The binder, an antibody Fv with one heavy and one light chain, covers a mostly nonpolar surface of its target, a thioredoxin domain-containing protein from the archaeon Ignicoccus. An exposed tryptophan, a phenylalanine and several smaller greasy side chains make up much of this surface, and glutamates and arginines lie among them. Structures and outcomes here are all computed, and nothing has been measured, so every statement about binding is a prediction.

Target sequence: MITSYEEFEEKIKEGVSVVVFTAEWVPASKRLVEKLVEYLENFKVKVIEVDVAMAPRVMSEERVFIIPTVKVYLNGKVVITQEDTTGNVAVDAEHLRRALKEVMKRKGVPLR

Starting design, heavy chain and light chain: VH: EVQLVQSGAEVKKPGESLKISCKGSGYTFTSYLLGWVRQMPGEGLEWLGIIYPGSSKAKYSPSFQGQVTISVDKSINTAYLHWSSLKASDTAMYFCARNSGPIGPDRATFQWYDPWGQGTLVTVSS VL: EIQMTQSPSTLSASVGDRVTITCRASQSIRDFLAWYQQKPGKAPKLLIYKASTLQSGVPSRFSASGSGTEFTLTISGLQPDDFATYYCQQEGLVFGAFGQGTKVEIK

Folding the sequences together gives this model.
Amino acid sequence: MITSYEEFEEKIKEGVSVVVFTAEWVPASKRLVEKLVEYLENFKVKVIEVDVAMAPRVMSEERVFIIPTVKVYLNGKVVITQEDTTGNVAVDAEHLRRALKEVMKRKGVPLR
Amino acid sequence: EVQLVQSGAEVKKPGESLKISCKGSGYTFTSYLLGWVRQMPGEGLEWLGIIYPGSSKAKYSPSFQGQVTISVDKSINTAYLHWSSLKASDTAMYFCARNSGPIGPDRATFQWYDPWGQGTLVTVSS
Amino acid sequence: EIQMTQSPSTLSASVGDRVTITCRASQSIRDFLAWYQQKPGKAPKLLIYKASTLQSGVPSRFSASGSGTEFTLTISGLQPDDFATYYCQQEGLVFGAFGQGTKVEIK
């Protein structure tokens, strides 16, 4: 579990990282992590959970105001921010998967 | 009526243990975050920590990590702030406060705190 | 970490005055800011949430505005009941920061 900003920076540094900001009192945020692991299992990406109670500095530095928030990083730089999840984790994960494919195609980054 | 009722004032000596309480009523206790705030004499408000009663997990302000324990007893809708060994610098007013609305299972945004408990004055003198 | 800075720390005013208290965030917090009133020996009382929304039961002489990093609380026509300490707070899920407080005193 990530607890420091330095640890977070190291984990997102290279490649494509799909980061989900979660809290225990928002159960759909925890389920969204699981659903994204499932929906992205065949992609060359890292799915990373940041529990905001365990890593409040990551939450503040990355300017996360809504739980869940999904941020996709390409080599440490954010390229997608999703703050408009519905709470239906299958729908939310599919929306993220489609956005990921579209953005990475545009950037010429292979996901397989 | 939504209320947070705290235990009464305490006068203690350094080295003694103490557990003060905050009892919630008029709402579903496990659906709201509950926090503890310290106010030293003549000073401002500072967080000690928060607890989610549903999981009983607490998170502490860095300044207070390891100095106090926050816990809940869900069966009686009560949160606690516990010192194993009091210091004179623990002399303060302590408030509990509930977040303003129920935690939604699907999403949360930043929230404010309402209501607040009436406060518990803790005096620690050598 | 977001730091909240209030000004002034202390303010002397007379009944009937218009007073303004300022709160500055160290980085943008959108409109996630609350204002509280506290009288000696009492719990804080919520006045304003979401930067500008008046809590039910709070007199209309209280108003607030701001977004991003700069926020104000205004009392138009100060009343004897308004002599108190006022705190801003970043609204947050985890340890929303408090300002250091502004004491409003009788001149």
């Amino acid at each position: 579990m990530i607890t420091s900003y330095e640890e977070f920076e190291e984990k997102i540094k290279e490649g494509v990282s799909v980061v989900v900001f979660t809290a225990e009192w928002v159960p759909a945020s925890k389920r969204l992590v699981e659903k994204l692991v499932e929906y992205l299992e065949n992609f060359k990406v890292k799915v990373i959970e940041v529990d905001v109670a365990m890593a409040p500095r990551v939450m503040s530095e990355e300017r996360v105001f809504i739980i869940p928030t999904v941020k996709v990083y390409l080599n440490g730089k954010v390229v997608i921010t999703q703050e408009d999840t519905t709470g239906n984790v299958a729908v939310d994960a599919e929306h993220l998967r489609r956005a990921l494919k579209e953005v990475m195609k545009r950037k010429g980054v292979p996901l397989r | 009526e939504v209320q947070l009722v705290q235990s009464g004032a305490e006068v203690k000596k350094p080295g003694e243990s103490l557990k003060i309480s905050c009892k919630g009523s008029g709402y579903t206790f496990t659906s709201y975050l509950l926090g503890w705030v310290r106010q030293m004499p003549g000073e401002g408000l500072e967080w000690l920590g928060i607890i989610y009663p549903g999981s009983s997990k607490a998170k502490y302000s860095p300044s207070f990590q390891g100095q106090v324990t926050i816990s809940v007893d869900k069966s009686i809708n009560t949160a606690y702030l516990h010192w194993s060994s009091l210091k004179a610098s623990d002399t303060a007013m302590y408030f509990c406060a509930r977040n303003s609305g129920p935690i939604g299972p699907d999403r949360a945004t930043f929230q404010w705190y309402d209501p607040w408990g009436q406060g518990t004055l803790v005096t620690v003198s050598s | 970490e977001i730091q909240m800075t209030q000004s002034p720390s202390t303010l002397s005013a007379s009944v009937g005055d218009r007073v303004t208290i300022t709160c500055r965030a160290s980085q943008s917090i959108r409109d996630f800011l609350a204002w509280y009133q506290q009288k000696p020996g009492k719990a804080p009382k919520l006045l304003i949430y979401k930067a500008s929304t008046l809590q039910s039961g709070v007199p209309s002489r209280f108003s607030a505005s701001g977004s991003g990093t700069e926020f104000t609380l205004t009392i138009s026509g100060l009343q004897p009941d308004d002599f108190a300490t006022y705190y801003c707070q970043q609204e947050g899920l985890v340890f929303g920061a408090f300002g250091q407080g502004t004491k409003v005193e009788i001149k």

Residues are numbered sequentially along each chain as shown, not by an antibody numbering scheme. In the starting model, heavy L33, Y52 and I103 cover target W25, while heavy F110 and light R30 and F32 cover target F65. Heavy K57 pairs with target E24, and light R30 with target E83. The long heavy CDR-H3 also runs along the target, where P105 and A108 make backbone-to-backbone hydrogen bonds with A28 and I67. Each step below tries one or more substitutions on the incumbent, meaning the best design so far.

## Step 1: heavy D106G

The substitution D106G falls in the middle of heavy CDR-H3. Against the incumbent, it is predicted to leave an unchanged binder, and the starting design stays in place. D106 rests against target G87. G106 has only light contact with V26, A28, I67, P68 and G87. The aspartate has no charged partner on the target, so probably little is lost along with its side chain.

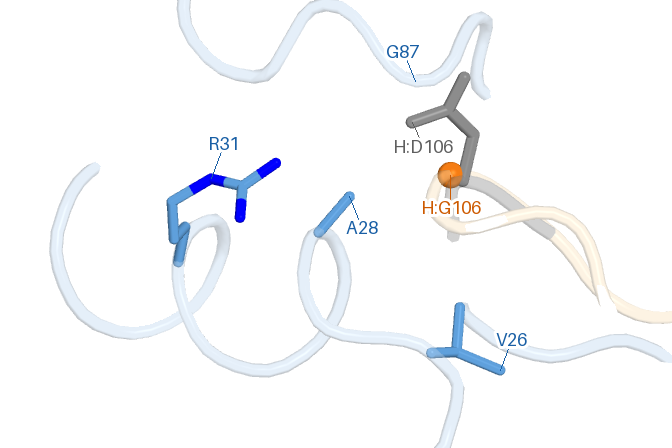
Heavy D106G, with the old side chain in gray, the new residue in orange and target residues V26, A28, R31 and G87 in blue. Dashes in these pictures mark polar contacts in a single prediction; a bond that most other predictions lack is treated as absent in the text.

## Step 2: heavy R107W

The next residue along the same loop changes from arginine to tryptophan. Next to the incumbent, the R107W variant is predicted to bind the target equally well, and the incumbent is kept. The R107 side chain hydrogen-bonds to the backbone of target E83. W107 gives that up and only brushes V26, I67 and P68. Perhaps a large aromatic side chain among nonpolar neighbors makes up for the lost hydrogen bond.

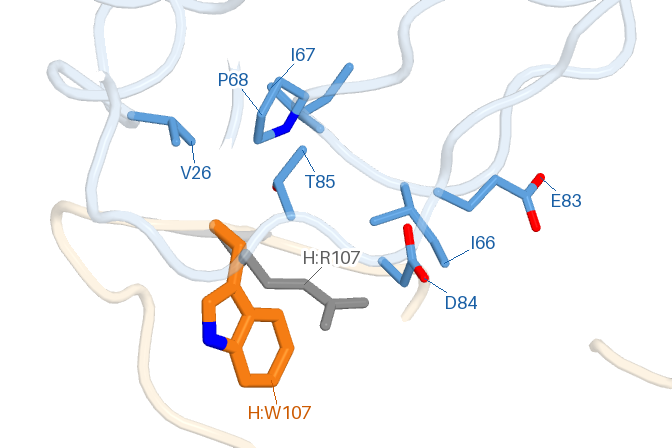
Heavy R107W beside target residues V26, I66, I67, P68, E83, D84 and T85.

## Step 3: heavy R107P

The same arginine is now replaced by proline. With R107P in place, the target is predicted to be engaged less well than by the incumbent, which therefore stays. The hydrogen bond to the E83 backbone is lost again, and the model does not settle on a reliable placement for the variant. Tryptophan loses that bond too without a predicted penalty, so its loss alone does not account for the result, and the contacts do not show what else is at fault.

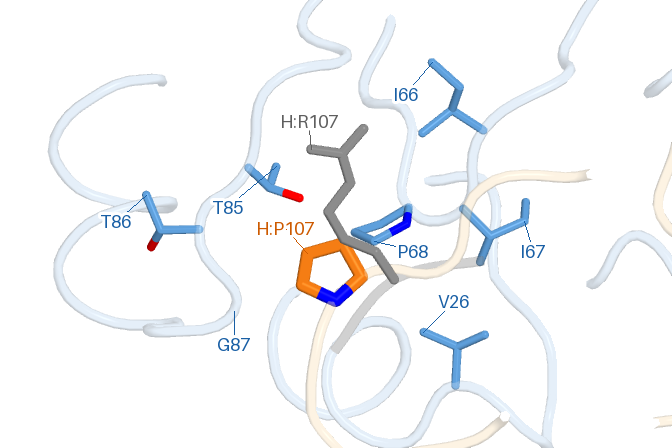
Heavy R107P beside target residues V26, I66, I67, P68, T85, T86 and G87.

## Step 4: heavy L33Y/R107G and light L93I

Three substitutions come together: L33Y in heavy CDR-H1, R107G in heavy CDR-H3 and L93I in light CDR-L3. Against the incumbent, the combination is predicted to leave a poorer binder, and it is not carried forward. In the incumbent, L33 covers target W25, R107 hydrogen-bonds to the E83 backbone, and light L93 sits against I67. The variant has no dependable modelled pose, so its new contacts cannot be read. Glycine has no side chain to replace arginine's hydrogen bond, which may contribute, but this step cannot divide the blame among the three.

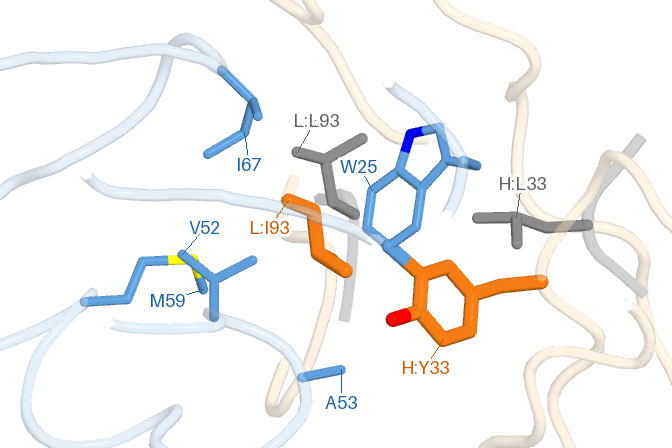
Light L93I and heavy L33Y beside target residues W25, V52, A53, M59 and I67.

## Step 5: heavy F110P

Further along heavy CDR-H3, F110 becomes proline. Next to the incumbent, the F110P variant is predicted to bind the target much better, and it becomes the new incumbent. F110 lies against target F65, and P110 reaches both F65 and I66. Elsewhere, heavy P105 now meets P27, and heavy R107 adds a hydrogen bond to the backbone of T85. There are losses as well: Y52 leaves W25, K57 gives up its salt bridge with E24, and K59 leaves A53. The smaller, still nonpolar side chain may let the loop sit better on this greasy patch, though such a mixed set of contacts does not fully explain so large a predicted gain.

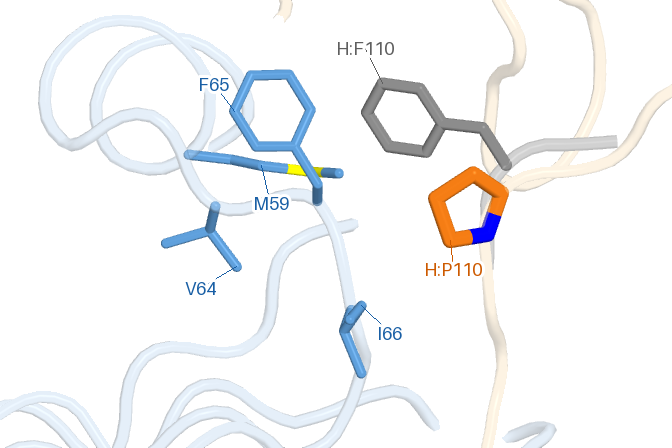
Heavy F110P beside target residues M59, V64, F65 and I66.

## Step 6: heavy P105F

The substitution P105F puts a large aromatic side chain in the middle of heavy CDR-H3. With it in place, the target is predicted to be engaged far worse than by the incumbent, which remains the F110P design. P105 sits against target P27 and shares a backbone-to-backbone hydrogen bond with A28. F105 keeps only slight contact with W25, V26 and P27, and R107 loses its bond to the T85 backbone. Heavy L33 regains W25 and K57 regains its salt bridge with E24, yet neither rescues the prediction. Phenylalanine is probably too bulky for this spot.

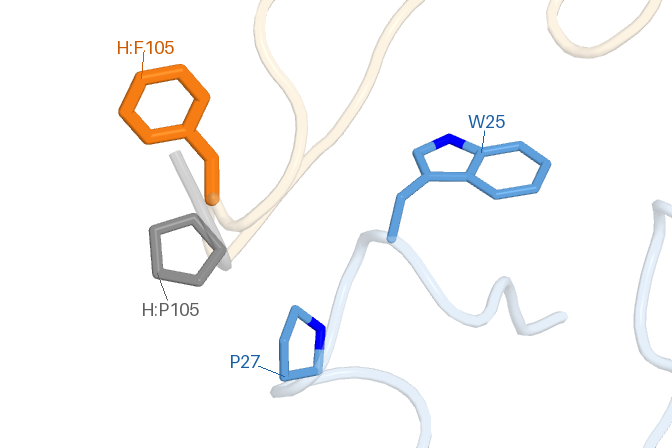
Heavy P105F beside target residues W25 and P27.

## Step 7: heavy R107G/T109D and light R30G

This step joins two substitutions in heavy CDR-H3, R107G and T109D, to R30G in light CDR-L1. Against the incumbent, the trio is predicted to leave a far poorer binder, and it is dropped. R107 hydrogen-bonds to the backbones of E83 and T85, T109 lightly touches F65 and I66, and light R30 covers F65 while pairing with E83. The variant's placement is too uncertain to show what replaces these contacts. Two arginines lose their polar contacts, and a negative charge arrives beside nonpolar residues. Any of these changes could hurt, and this step does not separate them.

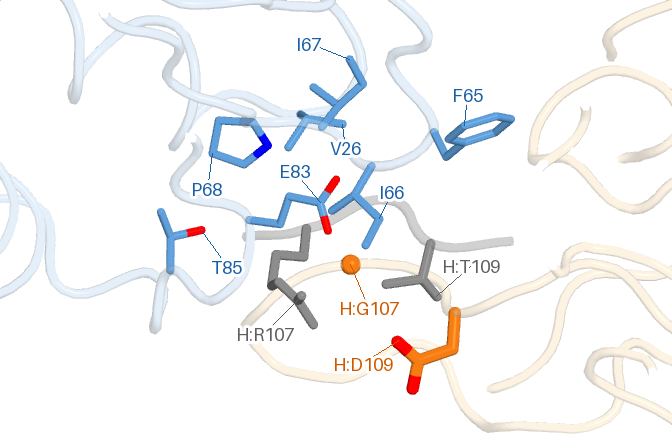
Heavy R107G and T109D, with the variant laid onto the earlier design's pose, beside target residues V26, F65, I66, I67, P68, E83 and T85.

## Step 8: light R30N

Here light R30 changes alone, to asparagine. Next to the incumbent, the R30N variant is predicted to bind the target far worse, so the arginine stays. N30 still rests on F65, but the salt bridge to target E83 is gone. Heavy Y52 regains W25, heavy K57 regains its salt bridge with E24, and light L93 reaches I66, all without making up the difference. The likely reason is charge: asparagine is neutral and cannot pair with the glutamate as arginine does.

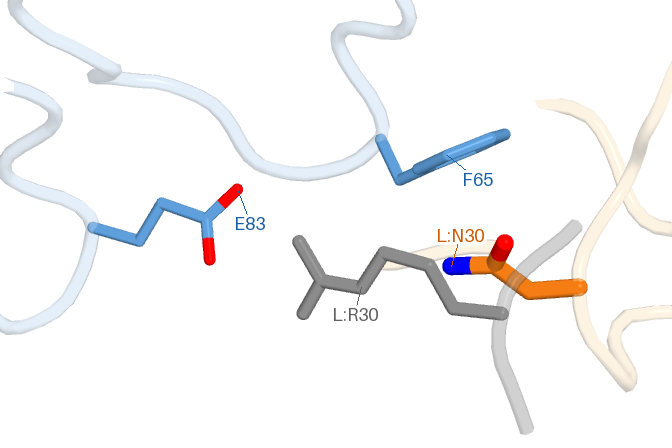
Light R30N beside target residues F65 and E83.

## Step 9: heavy L33F

In heavy CDR-H1, L33 becomes phenylalanine. With L33F in place, the target is predicted to be engaged better than by the incumbent, and the variant takes over that role. L33 has had no steady contact with the target since F110P came in. F33 now covers W25, where light V94 joins it. Heavy R107 loses its hydrogen bond to the T85 backbone, apparently a tolerable cost. A larger, aromatic side chain probably suits the exposed tryptophan.

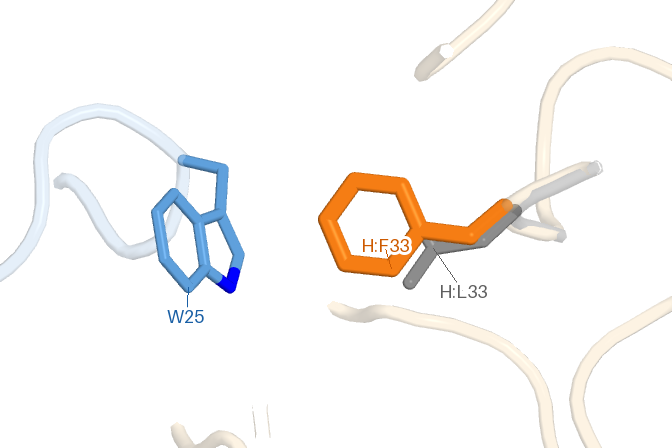
Heavy L33F, with the old binder laid onto the new pose, beside target residue W25.

## Step 10: light I29Y

Next to R30 in light CDR-L1, I29 becomes tyrosine. Against the incumbent, I29Y is predicted to leave a far poorer binder, and it is not kept. I29 only grazes F65, whereas Y29 makes many contacts: it lies against S60, R63 and F65, its backbone hydrogen-bonds to R63, and its side chain hydrogen-bonds to the backbone of V64. Heavy Y52 also meets W25, and heavy D106 meets A28. In exchange, light F32 leaves F65, light L93 leaves I67, and light Q27 loses its hydrogen bond to the S60 backbone. The bulk of tyrosine may push the established light-chain contacts aside.

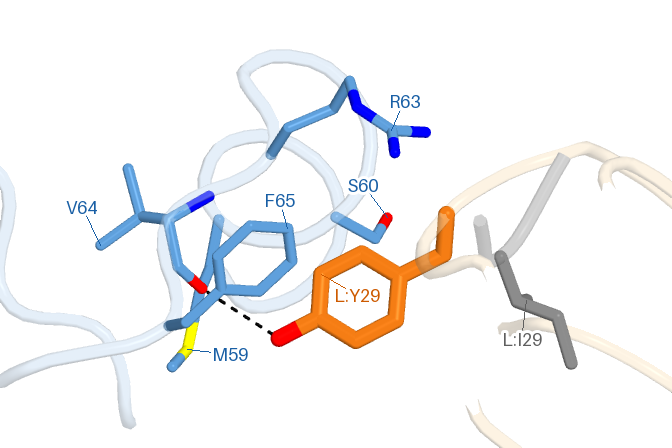
Light I29Y, with the old binder laid onto the new pose, beside target residues M59, S60, R63, V64 and F65.

## Step 11: heavy D106T

Heavy D106 is tried again, this time as threonine. Next to the incumbent, the D106T variant is predicted to bind the target equally well, and the aspartate stays. T106 keeps the contact with G87 and adds A28, while neighboring T109 leaves I66. As with glycine, removing the negative charge appears to matter little here.

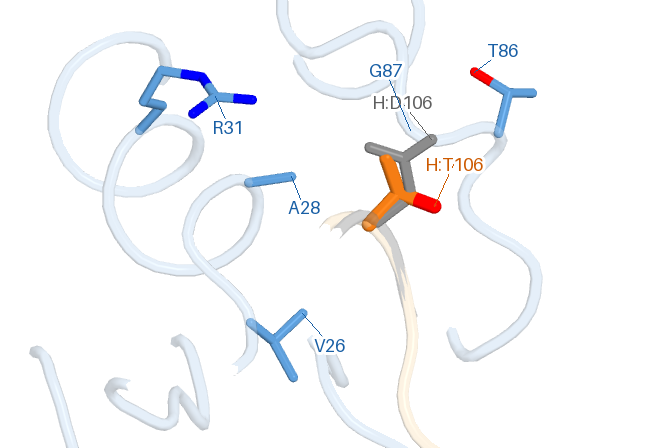
Heavy D106T beside target residues V26, A28, R31, T86 and G87.

## Step 12: heavy G104T and light S28Q/V94I

Three substitutions arrive together: G104T in heavy CDR-H3, S28Q in light CDR-L1 and V94I in light CDR-L3. With all three in place, the target is predicted to be engaged better than by the incumbent, and the combination is carried forward. T104 lightly touches V26 as well as W25, Q28 settles against R63, and I94 covers A53 in addition to W25. Heavy T109 leaves I66, and light Q27 loses its hydrogen bond to the S60 backbone. Larger side chains probably cover more of the surface, but this step alone cannot say which one matters.

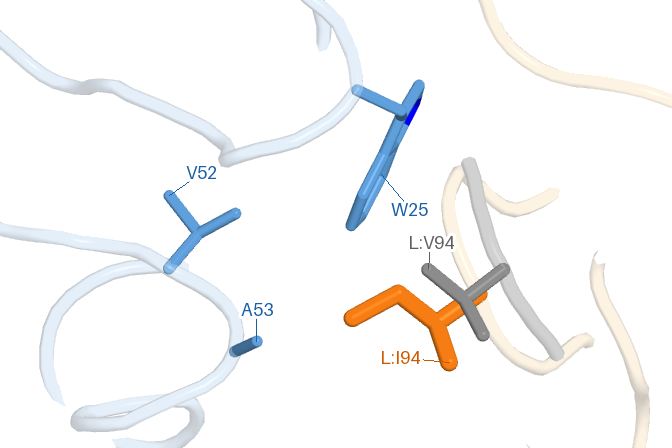
Light V94I beside target residues W25, V52 and A53.

## Step 13: light Q28S

Light Q28 returns to serine, while T104 and I94 stay. Against the incumbent, Q28S is predicted to leave an unchanged binder, and the incumbent keeps its glutamine. Q28 rests on target R63, and S28 touches R63 and F65 only lightly. The previous gain therefore seems not to depend on Q28, which points to G104T, V94I or the two together.

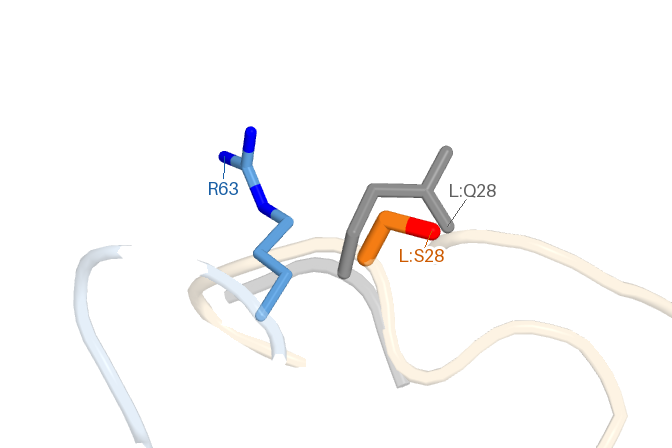
Light Q28S beside target residue R63.

## Step 14: heavy P105I/R107I and light L93Q

The last step combines P105I and R107I in heavy CDR-H3 with L93Q in light CDR-L3. Next to the incumbent, this variant is predicted to bind the target far worse, and it is rejected. P105 meets P27 and bonds to the A28 backbone, R107 rests on I66 and hydrogen-bonds to the E83 backbone, and light L93 covers F65 and I67. No trustworthy pose emerges for the variant. Isoleucine cannot replace arginine's hydrogen bond, and glutamine puts a polar group among greasy residues, but the separate effects remain unknown.

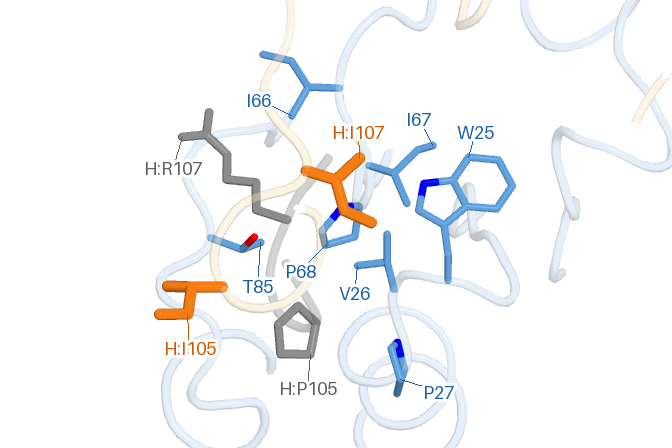
Heavy R107I and P105I, with the variant laid onto the earlier design's pose, beside target residues W25, V26, P27, I66, I67, P68 and T85.

## The best design and what the target wants

The overall best is the design from step 12, which carries heavy L33F/G104T/F110P and light S28Q/V94I. It is predicted to bind much better than the starting design.

Final design, heavy chain and light chain: VH: EVQLVQSGAEVKKPGESLKISCKGSGYTFTSYFLGWVRQMPGEGLEWLGIIYPGSSKAKYSPSFQGQVTISVDKSINTAYLHWSSLKASDTAMYFCARNSGPITPDRATPQWYDPWGQGTLVTVSS VL: EIQMTQSPSTLSASVGDRVTITCRASQQIRDFLAWYQQKPGKAPKLLIYKASTLQSGVPSRFSASGSGTEFTLTISGLQPDDFATYYCQQEGLIFGAFGQGTKVEIK

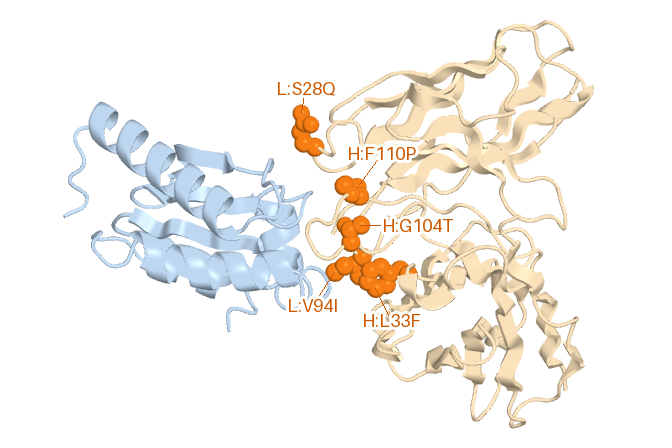
The whole final complex, with the target in pale blue, the binder in pale orange and the side chains that differ from the start as orange spheres.

The predictions favor a binder that covers W25 and F65 with nonpolar side chains and answers E83 with a positive charge. Around W25, phenylalanine at heavy 33 is favored over leucine; tyrosine there was tried only in a failed combination. Isoleucine at light 94 may help, but its effect is not separated from that of heavy G104T.

Around F65, a compact proline at heavy 110 is strongly favored over phenylalanine. Light R30 is worth protecting, since asparagine keeps the F65 contact but loses the salt bridge and fares far worse. Light I29 is best left alone: tyrosine gains contacts there, yet the prediction falls sharply. Leucine at light 93 fits its nonpolar surroundings, though its replacements were tested only alongside other changes.

In the middle of heavy CDR-H3, proline at 105 is favored, and phenylalanine should be avoided. Arginine at 107 is a sound choice and proline a poor one. Tryptophan matched arginine there, but only in the starting design, and glycine and isoleucine were never tested alone. Heavy 106 and light 28 look tolerant, so they are places to adjust other properties rather than to seek affinity. More contacts do not guarantee a better prediction: the salt bridge between heavy K57 and target E24 returns in two much poorer variants, so it is a weak guide by itself.